# Editing a minibinder against ribosome-binding factor A

The target is ribosome-binding factor A from Bacteria candidate phyla.

Target sequence: MATEQRVKRINELLKRQIGQTILEEVDFPKNILVTVSGVETSQDVTHCKVSIAVFPASETKNALAILQKFIYPIQKLVNKSLRMRPVPQIRFVEEKDMALAQRVEAILENIKIEEE

Starting binder: SEKEKQKKLKKLMILLKKHKKESLSHLKGELREFIRKIFEDMAKEIRRIRNEENAVPVAIRIVGVGLLKAEEALNQ

Predicted complex (target, then binder):
Amino acid sequence: MATEQRVKRINELLKRQIGQTILEEVDFPKNILVTVSGVETSQDVTHCKVSIAVFPASETKNALAILQKFIYPIQKLVNKSLRMRPVPQIRFVEEKDMALAQRVEAILENIKIEEE
Amino acid sequence: SEKEKQKKLKKLMILLKKHKKESLSHLKGELREFIRKIFEDMAKEIRRIRNEENAVPVAIRIVGVGLLKAEEALNQ
């Protein structure tokens, strides 16, 4: 079982690499914004859940379907790009609106502080 | 209220303008253009929907997704 610190570092590494792989290799329909909002790796480092943020929200199912079609090529490229072994098996899930809203509101609160 | 809605939308636009300037100040070429386009699209969409009843939660989602995408591109 990996330590909490190691899992956190793995999450950060996977988020960066998976996000880059999606950006370079997956074509989404025009006018749809898709990005990785977070990664949660299991403590045994065999699986990770990759949360995607999608705008407009009505296109979330479409974006997930596209990612699912490309899951094996994406996994292969991520495995090739990372030196860690094993590389966790990727699963894509929807980012919840509440988590996304909380991130934006925190940023806005910091702007209020700077303006005062 | 309508006043509070417009105040929150204005803060979102201020956030976008500040982050756009900061992000672009160190960039050139295709990456600069990609980042600039993300910020322009966010601002355009917020302006398009600002008078809708649900403008604030929609605008928050626009900003959240767009900023995460810009951050992803910047942290390659």

Every structure and change in binding described here is a computed prediction, not a measurement.

## Lysines of the binder's first helix

Consider K18R in binder helix 1 with F34K in helix 2. The template, meaning the best design so far, is the starting binder, which has no reliable placement on the target and so no contacts to assign. Does the pair raise, lower, or preserve predicted binding?

It lowers it, and the placement stays uncertain. Arginine keeps the charge at position 18, while lysine replaces an aromatic ring that may help the binder's helices pack.

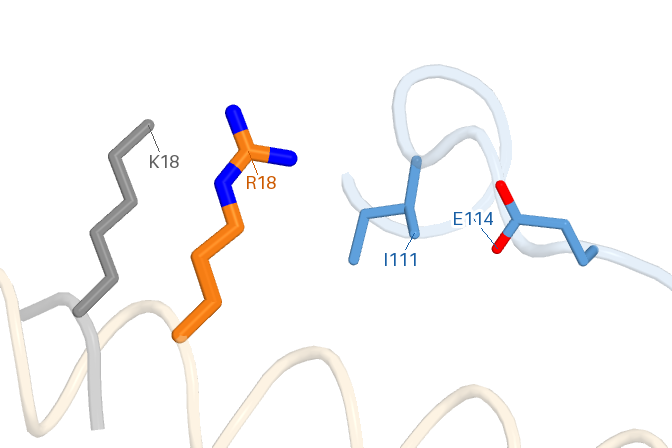
K18R near target Ile111 and Glu114, with the old side chain gray, the new one orange and target residues blue. Throughout, dashed lines are the polar contacts of just the one model drawn; the text goes by what most predictions agree on, which may be fewer bonds.

In which direction do K11H in helix 1 and Q76T at the binder's tail shift affinity?

Downward; predicted affinity drops, and no dependable interface appears. Both side chains get shorter and position 11 loses most of its charge, but the effects cannot be separated.

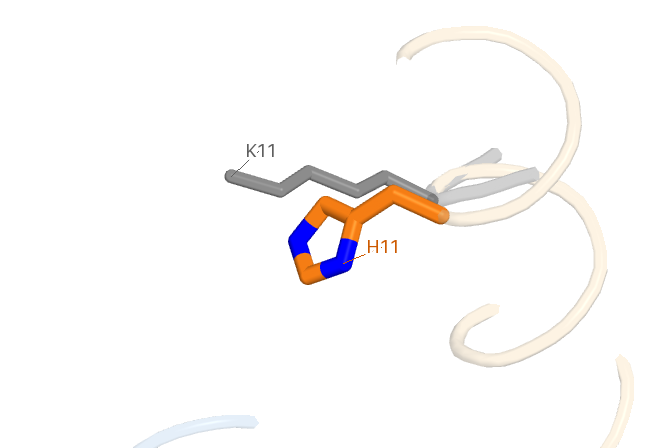
K11H, with the old binder laid onto the new pose and no target residue close enough to draw.

## Nonpolar side chains of helices 1 and 3

Is the I60K variant, which puts a charge at a nonpolar position in binder helix 3, worth pursuing?

No, it is predicted to bind worse. Its docking is unresolved, so a preference for nonpolar chemistry here is only an inference.

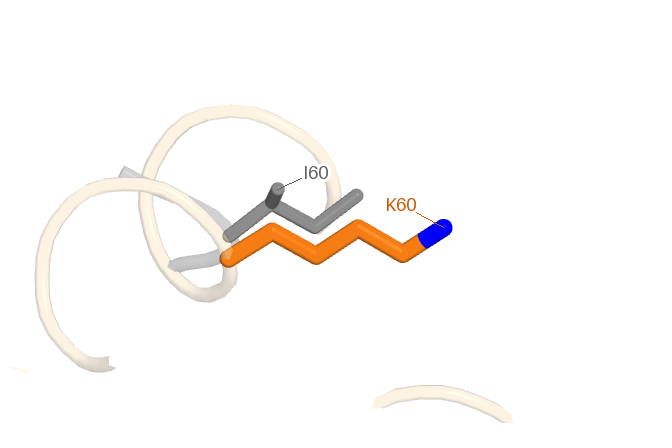
I60K, with the old binder laid onto the new pose and no target residue within drawing range.

Rank V58F plus I60F, both in helix 3, against the template: which binds more strongly?

The template does, by prediction, and the variant finds no clear position. Both sites remain nonpolar, so the bulk or shape of one or both rings may be the difficulty.

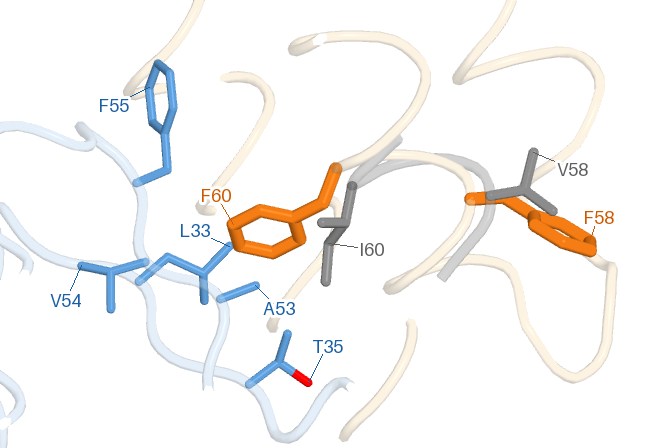
I60F and V58F near target Leu33, Thr35 and Phe55, with the old binder laid onto the new pose.

Weaker or stronger: the binder with L12F in helix 1?

Weaker, as modelled, with no trustworthy contacts. A rigid ring may fit this position less well than leucine's smaller, branched side chain.

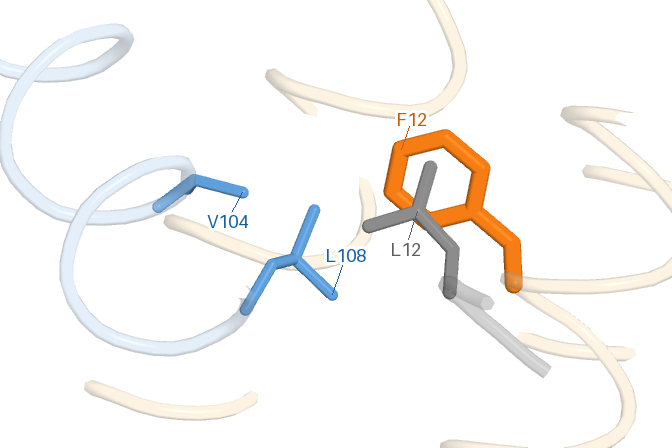
L12F beside target Val104 and Leu108.

Is binding better after V65I, which adds one carbon to a helix 3 side chain, or not?

It is not; predicted binding is worse. The complex remains too uncertain to explain why.

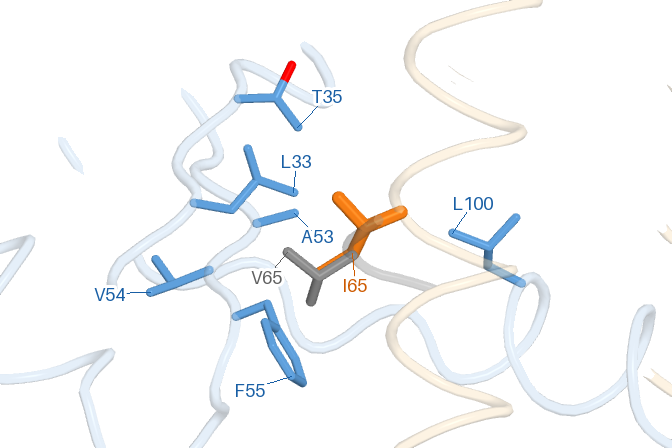
V65I among target Leu33, Thr35, Ala53 and Phe55.

Consider V65A, which trims the same side chain. Does it raise, lower, or preserve binding?

It lowers predicted binding, again without a settled placement. Since both a larger and a smaller residue lose, valine's size may suit position 65.

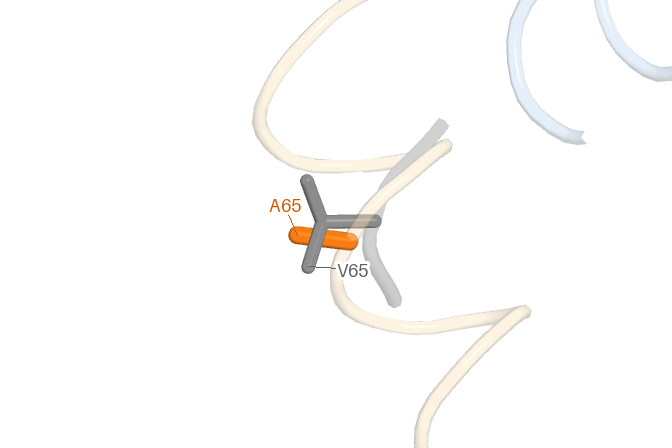
V65A, with the old binder laid onto the new pose and no target residue near enough to show.

## Helices 1 and 2

In which direction do K17E in helix 1 and F34R in helix 2 shift affinity?

Downward, in the prediction. One edit reverses a charge and the other replaces a ring with a charge, but there are no reliable contacts to tell which matters.

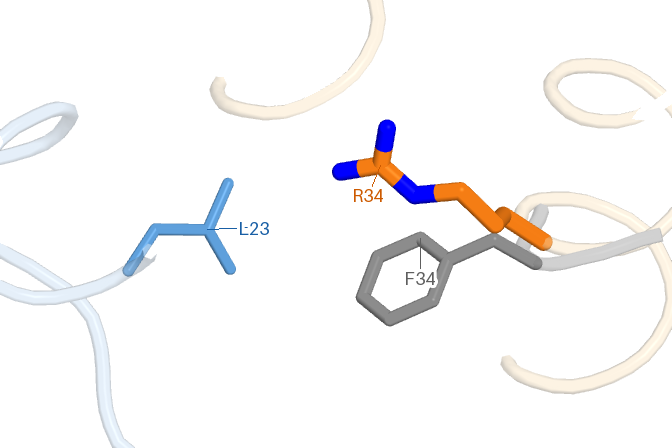
F34R near target Leu23.

Is the variant with K11W and F34I, which leaves both binder positions nonpolar, worth pursuing?

No, it is expected to bind worse, and its docking stays unclear. Avoiding a charge at position 34 is not enough to make this pair succeed, though the bulky tryptophan could be responsible.

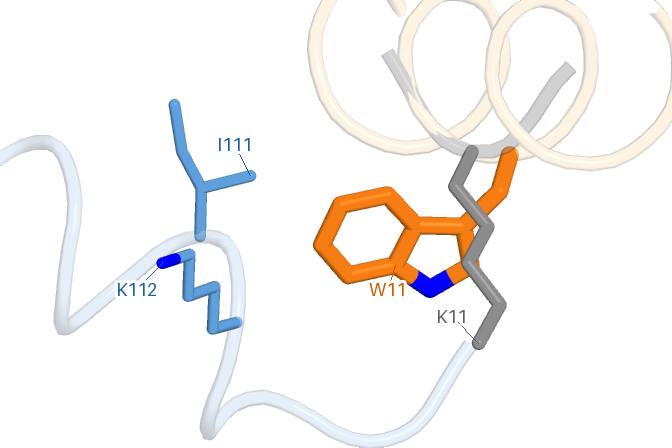
K11W near target Ile111 and Lys112, with the old binder laid onto the new pose.

Rank K11F alone against the template: which binds more strongly?

The template is predicted to be stronger, and the variant has no dependable interface. Histidine, tryptophan and phenylalanine at position 11 all appear in losing variants, suggesting a use for lysine's flexible, charged chain, although only this variant isolates the position.

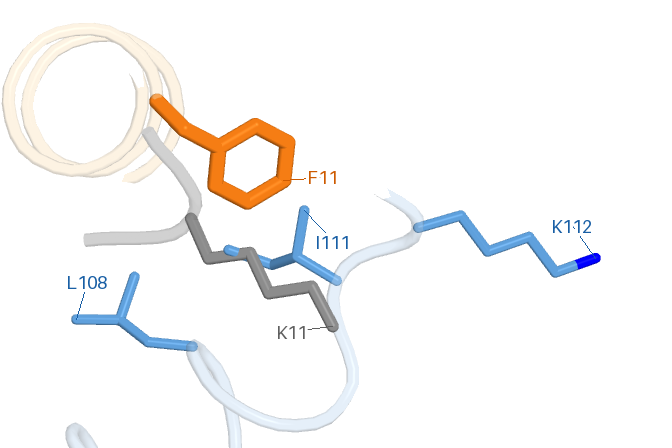
K11F beside target Leu108, Ile111 and Lys112.

## Along helix 3

Weaker or stronger: the binder with I62V and G64P in helix 3?

Weaker, by computation, with its position still unresolved. Proline lacks the backbone hydrogen that a helix needs for bonding and may distort this one, though shortening residue 62 could also contribute.

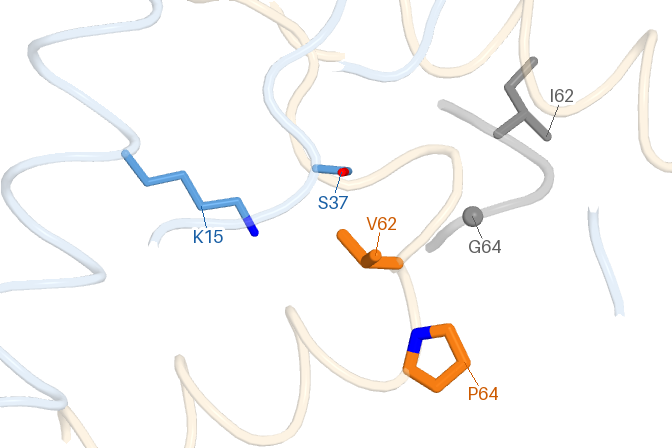
I62V and G64P near target Lys15 and Ser37, with the old binder laid onto the new pose.

Is binding better after R61H and E72Q, which replace two charged side chains of helix 3, or not?

No, it is predicted to be worse. Lost charge or reach may matter, but the uncertain placement offers no firm explanation.

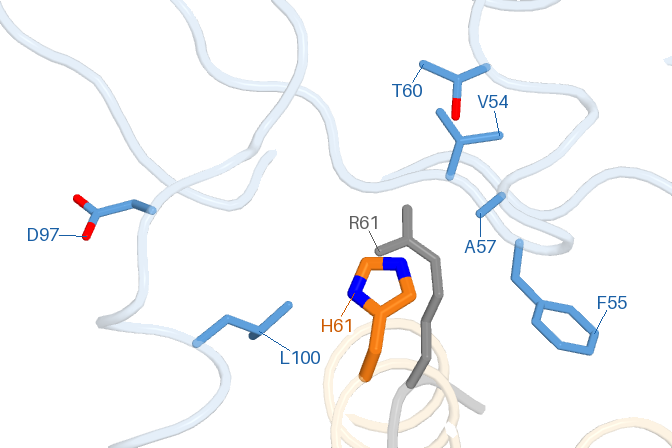
R61H near target Val54, Phe55, Ala57 and Asp97.

Consider L68N, which exchanges a helix 3 leucine for a small polar amide. Does it raise, lower, or preserve binding?

It raises predicted binding greatly, and this variant becomes the template. The binder now docks in a well-defined way. Its Asn68 hydrogen-bonds to target Lys15, Thr35 and the backbone of Val36, and rests against Thr35 and Leu100.

The likely reason is that this patch, centred on a target strand, offers polar groups that leucine could cover but never satisfy. Asparagine both donates and accepts hydrogen bonds, and their directionality may fix the helix in place.

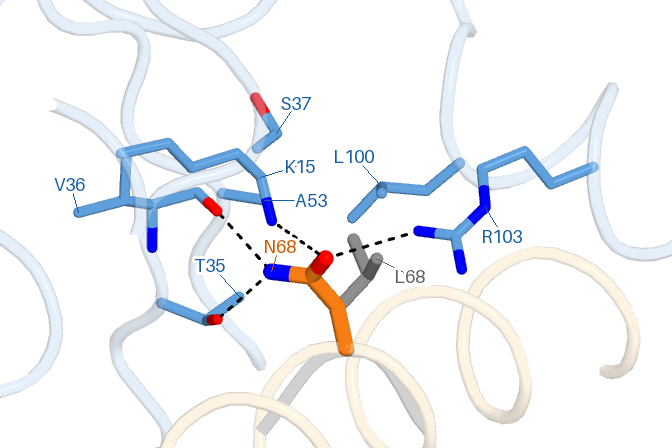
L68N among target Lys15, Thr35, Val36 and Leu100.

In helix 3, binder Ile62 lies against target Phe55, while Ala73 grazes target Gln20 and Leu23. In which direction do I62Y and A73K shift affinity?

Upward; predicted affinity rises, and both edits join L68N in the template. Tyr62 keeps the Phe55 contact and also reaches target Leu33, while Lys73 only brushes Leu23. Elsewhere, binder Val58 and Arg61 gain contact with Phe55, and binder Ile14 with target Ile113. Binder Leu15 loses target Ile111, and binder Glu45 loses Phe55.

Tyrosine's broad ring plausibly covers the nonpolar face of the target's strands more fully, but neither edit is tested alone, so neither can take the credit.

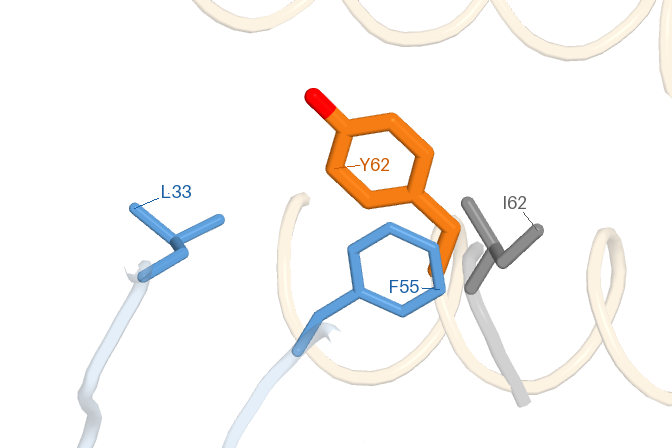
I62Y beside target Leu33 and Phe55.

## Helix 2 and the contacts of helix 3

Binder Phe34 has no lasting target contact, and Asn75, late in helix 3, just skims target Arg16. Is the variant with F34R and N75F worth pursuing?

No, it is predicted to bind far worse, and the defined docking is lost. The old contacts do not explain so large a drop. Every variant replacing Phe34 loses, which would fit a role in the binder's own fold, but each carries a second edit.

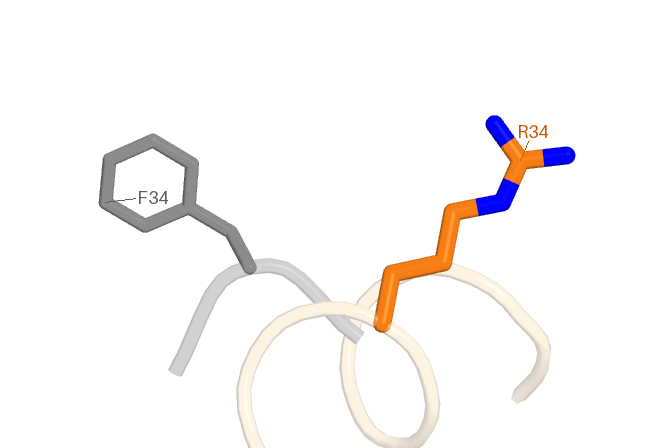
F34R, with the variant laid onto the earlier design's pose and no target residue close enough to draw.

Binder Arg61 hydrogen-bonds to the backbone of target Val54 and lies against Phe55, Ala57 and Met98, while binder Asn75 has only its glancing contact with Arg16. Rank R61H plus N75F against the template: which binds more strongly?

The template, by a wide predicted margin. The variant cannot be placed reliably. Histidine may be too short to reproduce arginine's bond and packing, although the new ring at position 75 may share the blame.

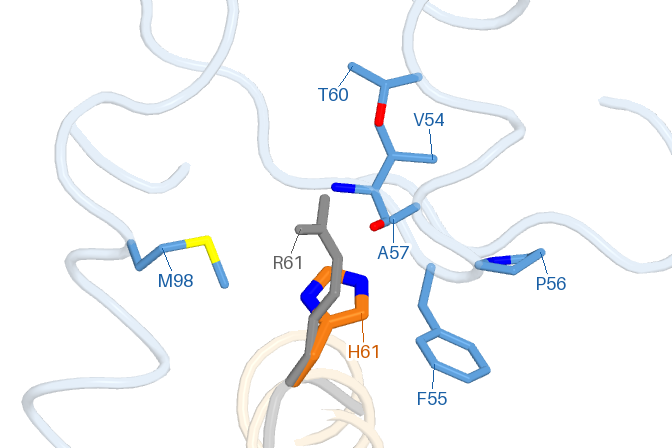
R61H near target Val54, Phe55, Ala57 and Met98, with the variant laid onto the earlier design's pose.

Binder Asp41 in helix 2 makes no consistent target contact, and Tyr62 covers target Leu33 and Phe55. Weaker or stronger: the binder with D41N and Y62I?

Much weaker, as modelled, and it docks differently. Asn41 now meets target Ile111, and Ile62 meets target Val104. Losing the ring may loosen the hold on the strands, but isoleucine sat against Phe55 in the previous template, so its return may not explain the whole shift.

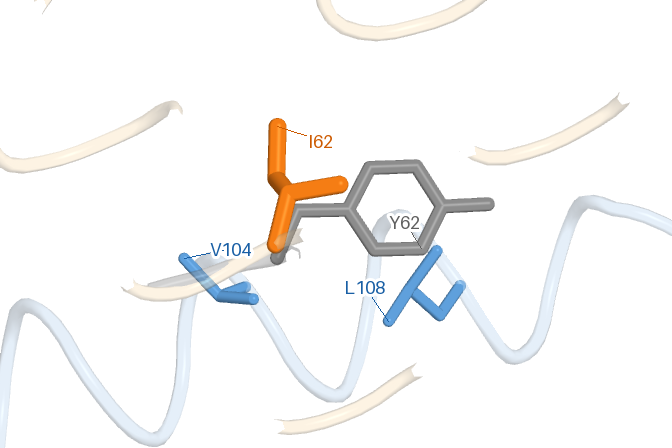
Y62I near target Val104 and Leu108, with the old binder laid onto the new pose.

Binder Lys37 in helix 2 has no regular partner on the target, whereas Arg61 holds the Val54 backbone and nearby side chains. Is binding better after K37E and R61H, or not?

It is not; predicted binding is far worse, with no dependable placement. R61H loses alongside three different edits, which suggests that arginine matters without isolating it. The charge reversal at position 37 could also contribute.

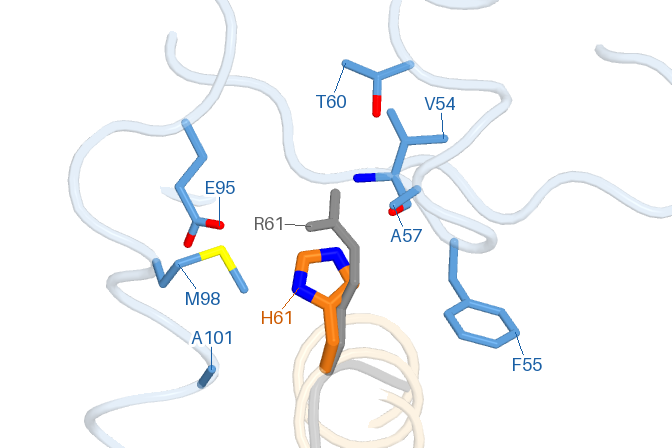
R61H near target Val54, Phe55, Ala57 and Met98, with this variant overlaid on the earlier design's pose.

## The whole interface

The best design carries L68N, I62Y and A73K, and is predicted to bind far better than the start, with a confidently modelled interface.

Final binder: SEKEKQKKLKKLMILLKKHKKESLSHLKGELREFIRKIFEDMAKEIRRIRNEENAVPVAIRYVGVGLNKAEEKLNQ

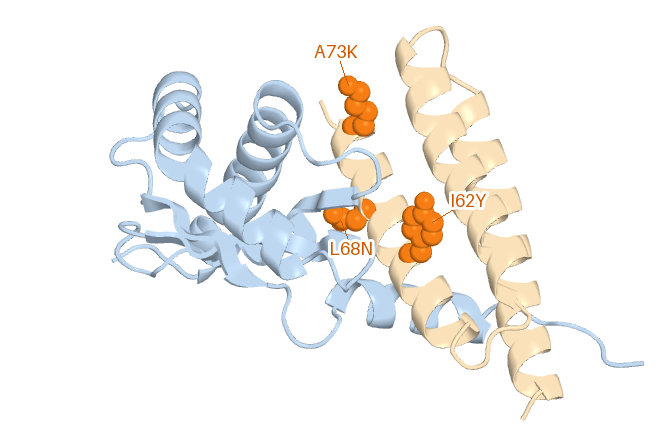
The final complex, with the target pale blue, the binder pale orange and side chains that differ from the start as orange spheres.

## What this target wants from a binder

The predictions favor polar partners for the target strand around Thr35, above all a small amide at binder position 68, the only improvement traced to a single edit. In the final model, binder Asn68 and Glu72 both hydrogen-bond to Thr35 and the Val36 backbone, and binder Lys69 bonds to the Val34 backbone. Nearby, binder Glu71 forms a salt bridge with target Arg103.

Around target Leu33 and Phe55, they favor well-fitted packing from the binder: valine at 58 and 65, tyrosine at 62, and a long arginine at 61 that also reaches the target's Val54 backbone.

Along the target helix bearing Val104, Ile107 and Leu108, the favored binder side chains are aliphatic: Leu12, Leu15, Ile60 and Val63. Binder Ile14 extends this packing to target Ile111 and Ile113. Binder lysines border the patch, with Lys11 bonding to the backbones of target Leu108 and Ile111, and Lys7 and Lys8 pairing with target Glu115 and Glu105, respectively.

Single edits to the starting binder argue against lysine at 60, phenylalanine at 11 or 12, and isoleucine or alanine at 65. Less directly, because those edits come in pairs, the predictions also discourage proline within helix 3, shortening Arg61, and replacing Phe34 or Tyr62.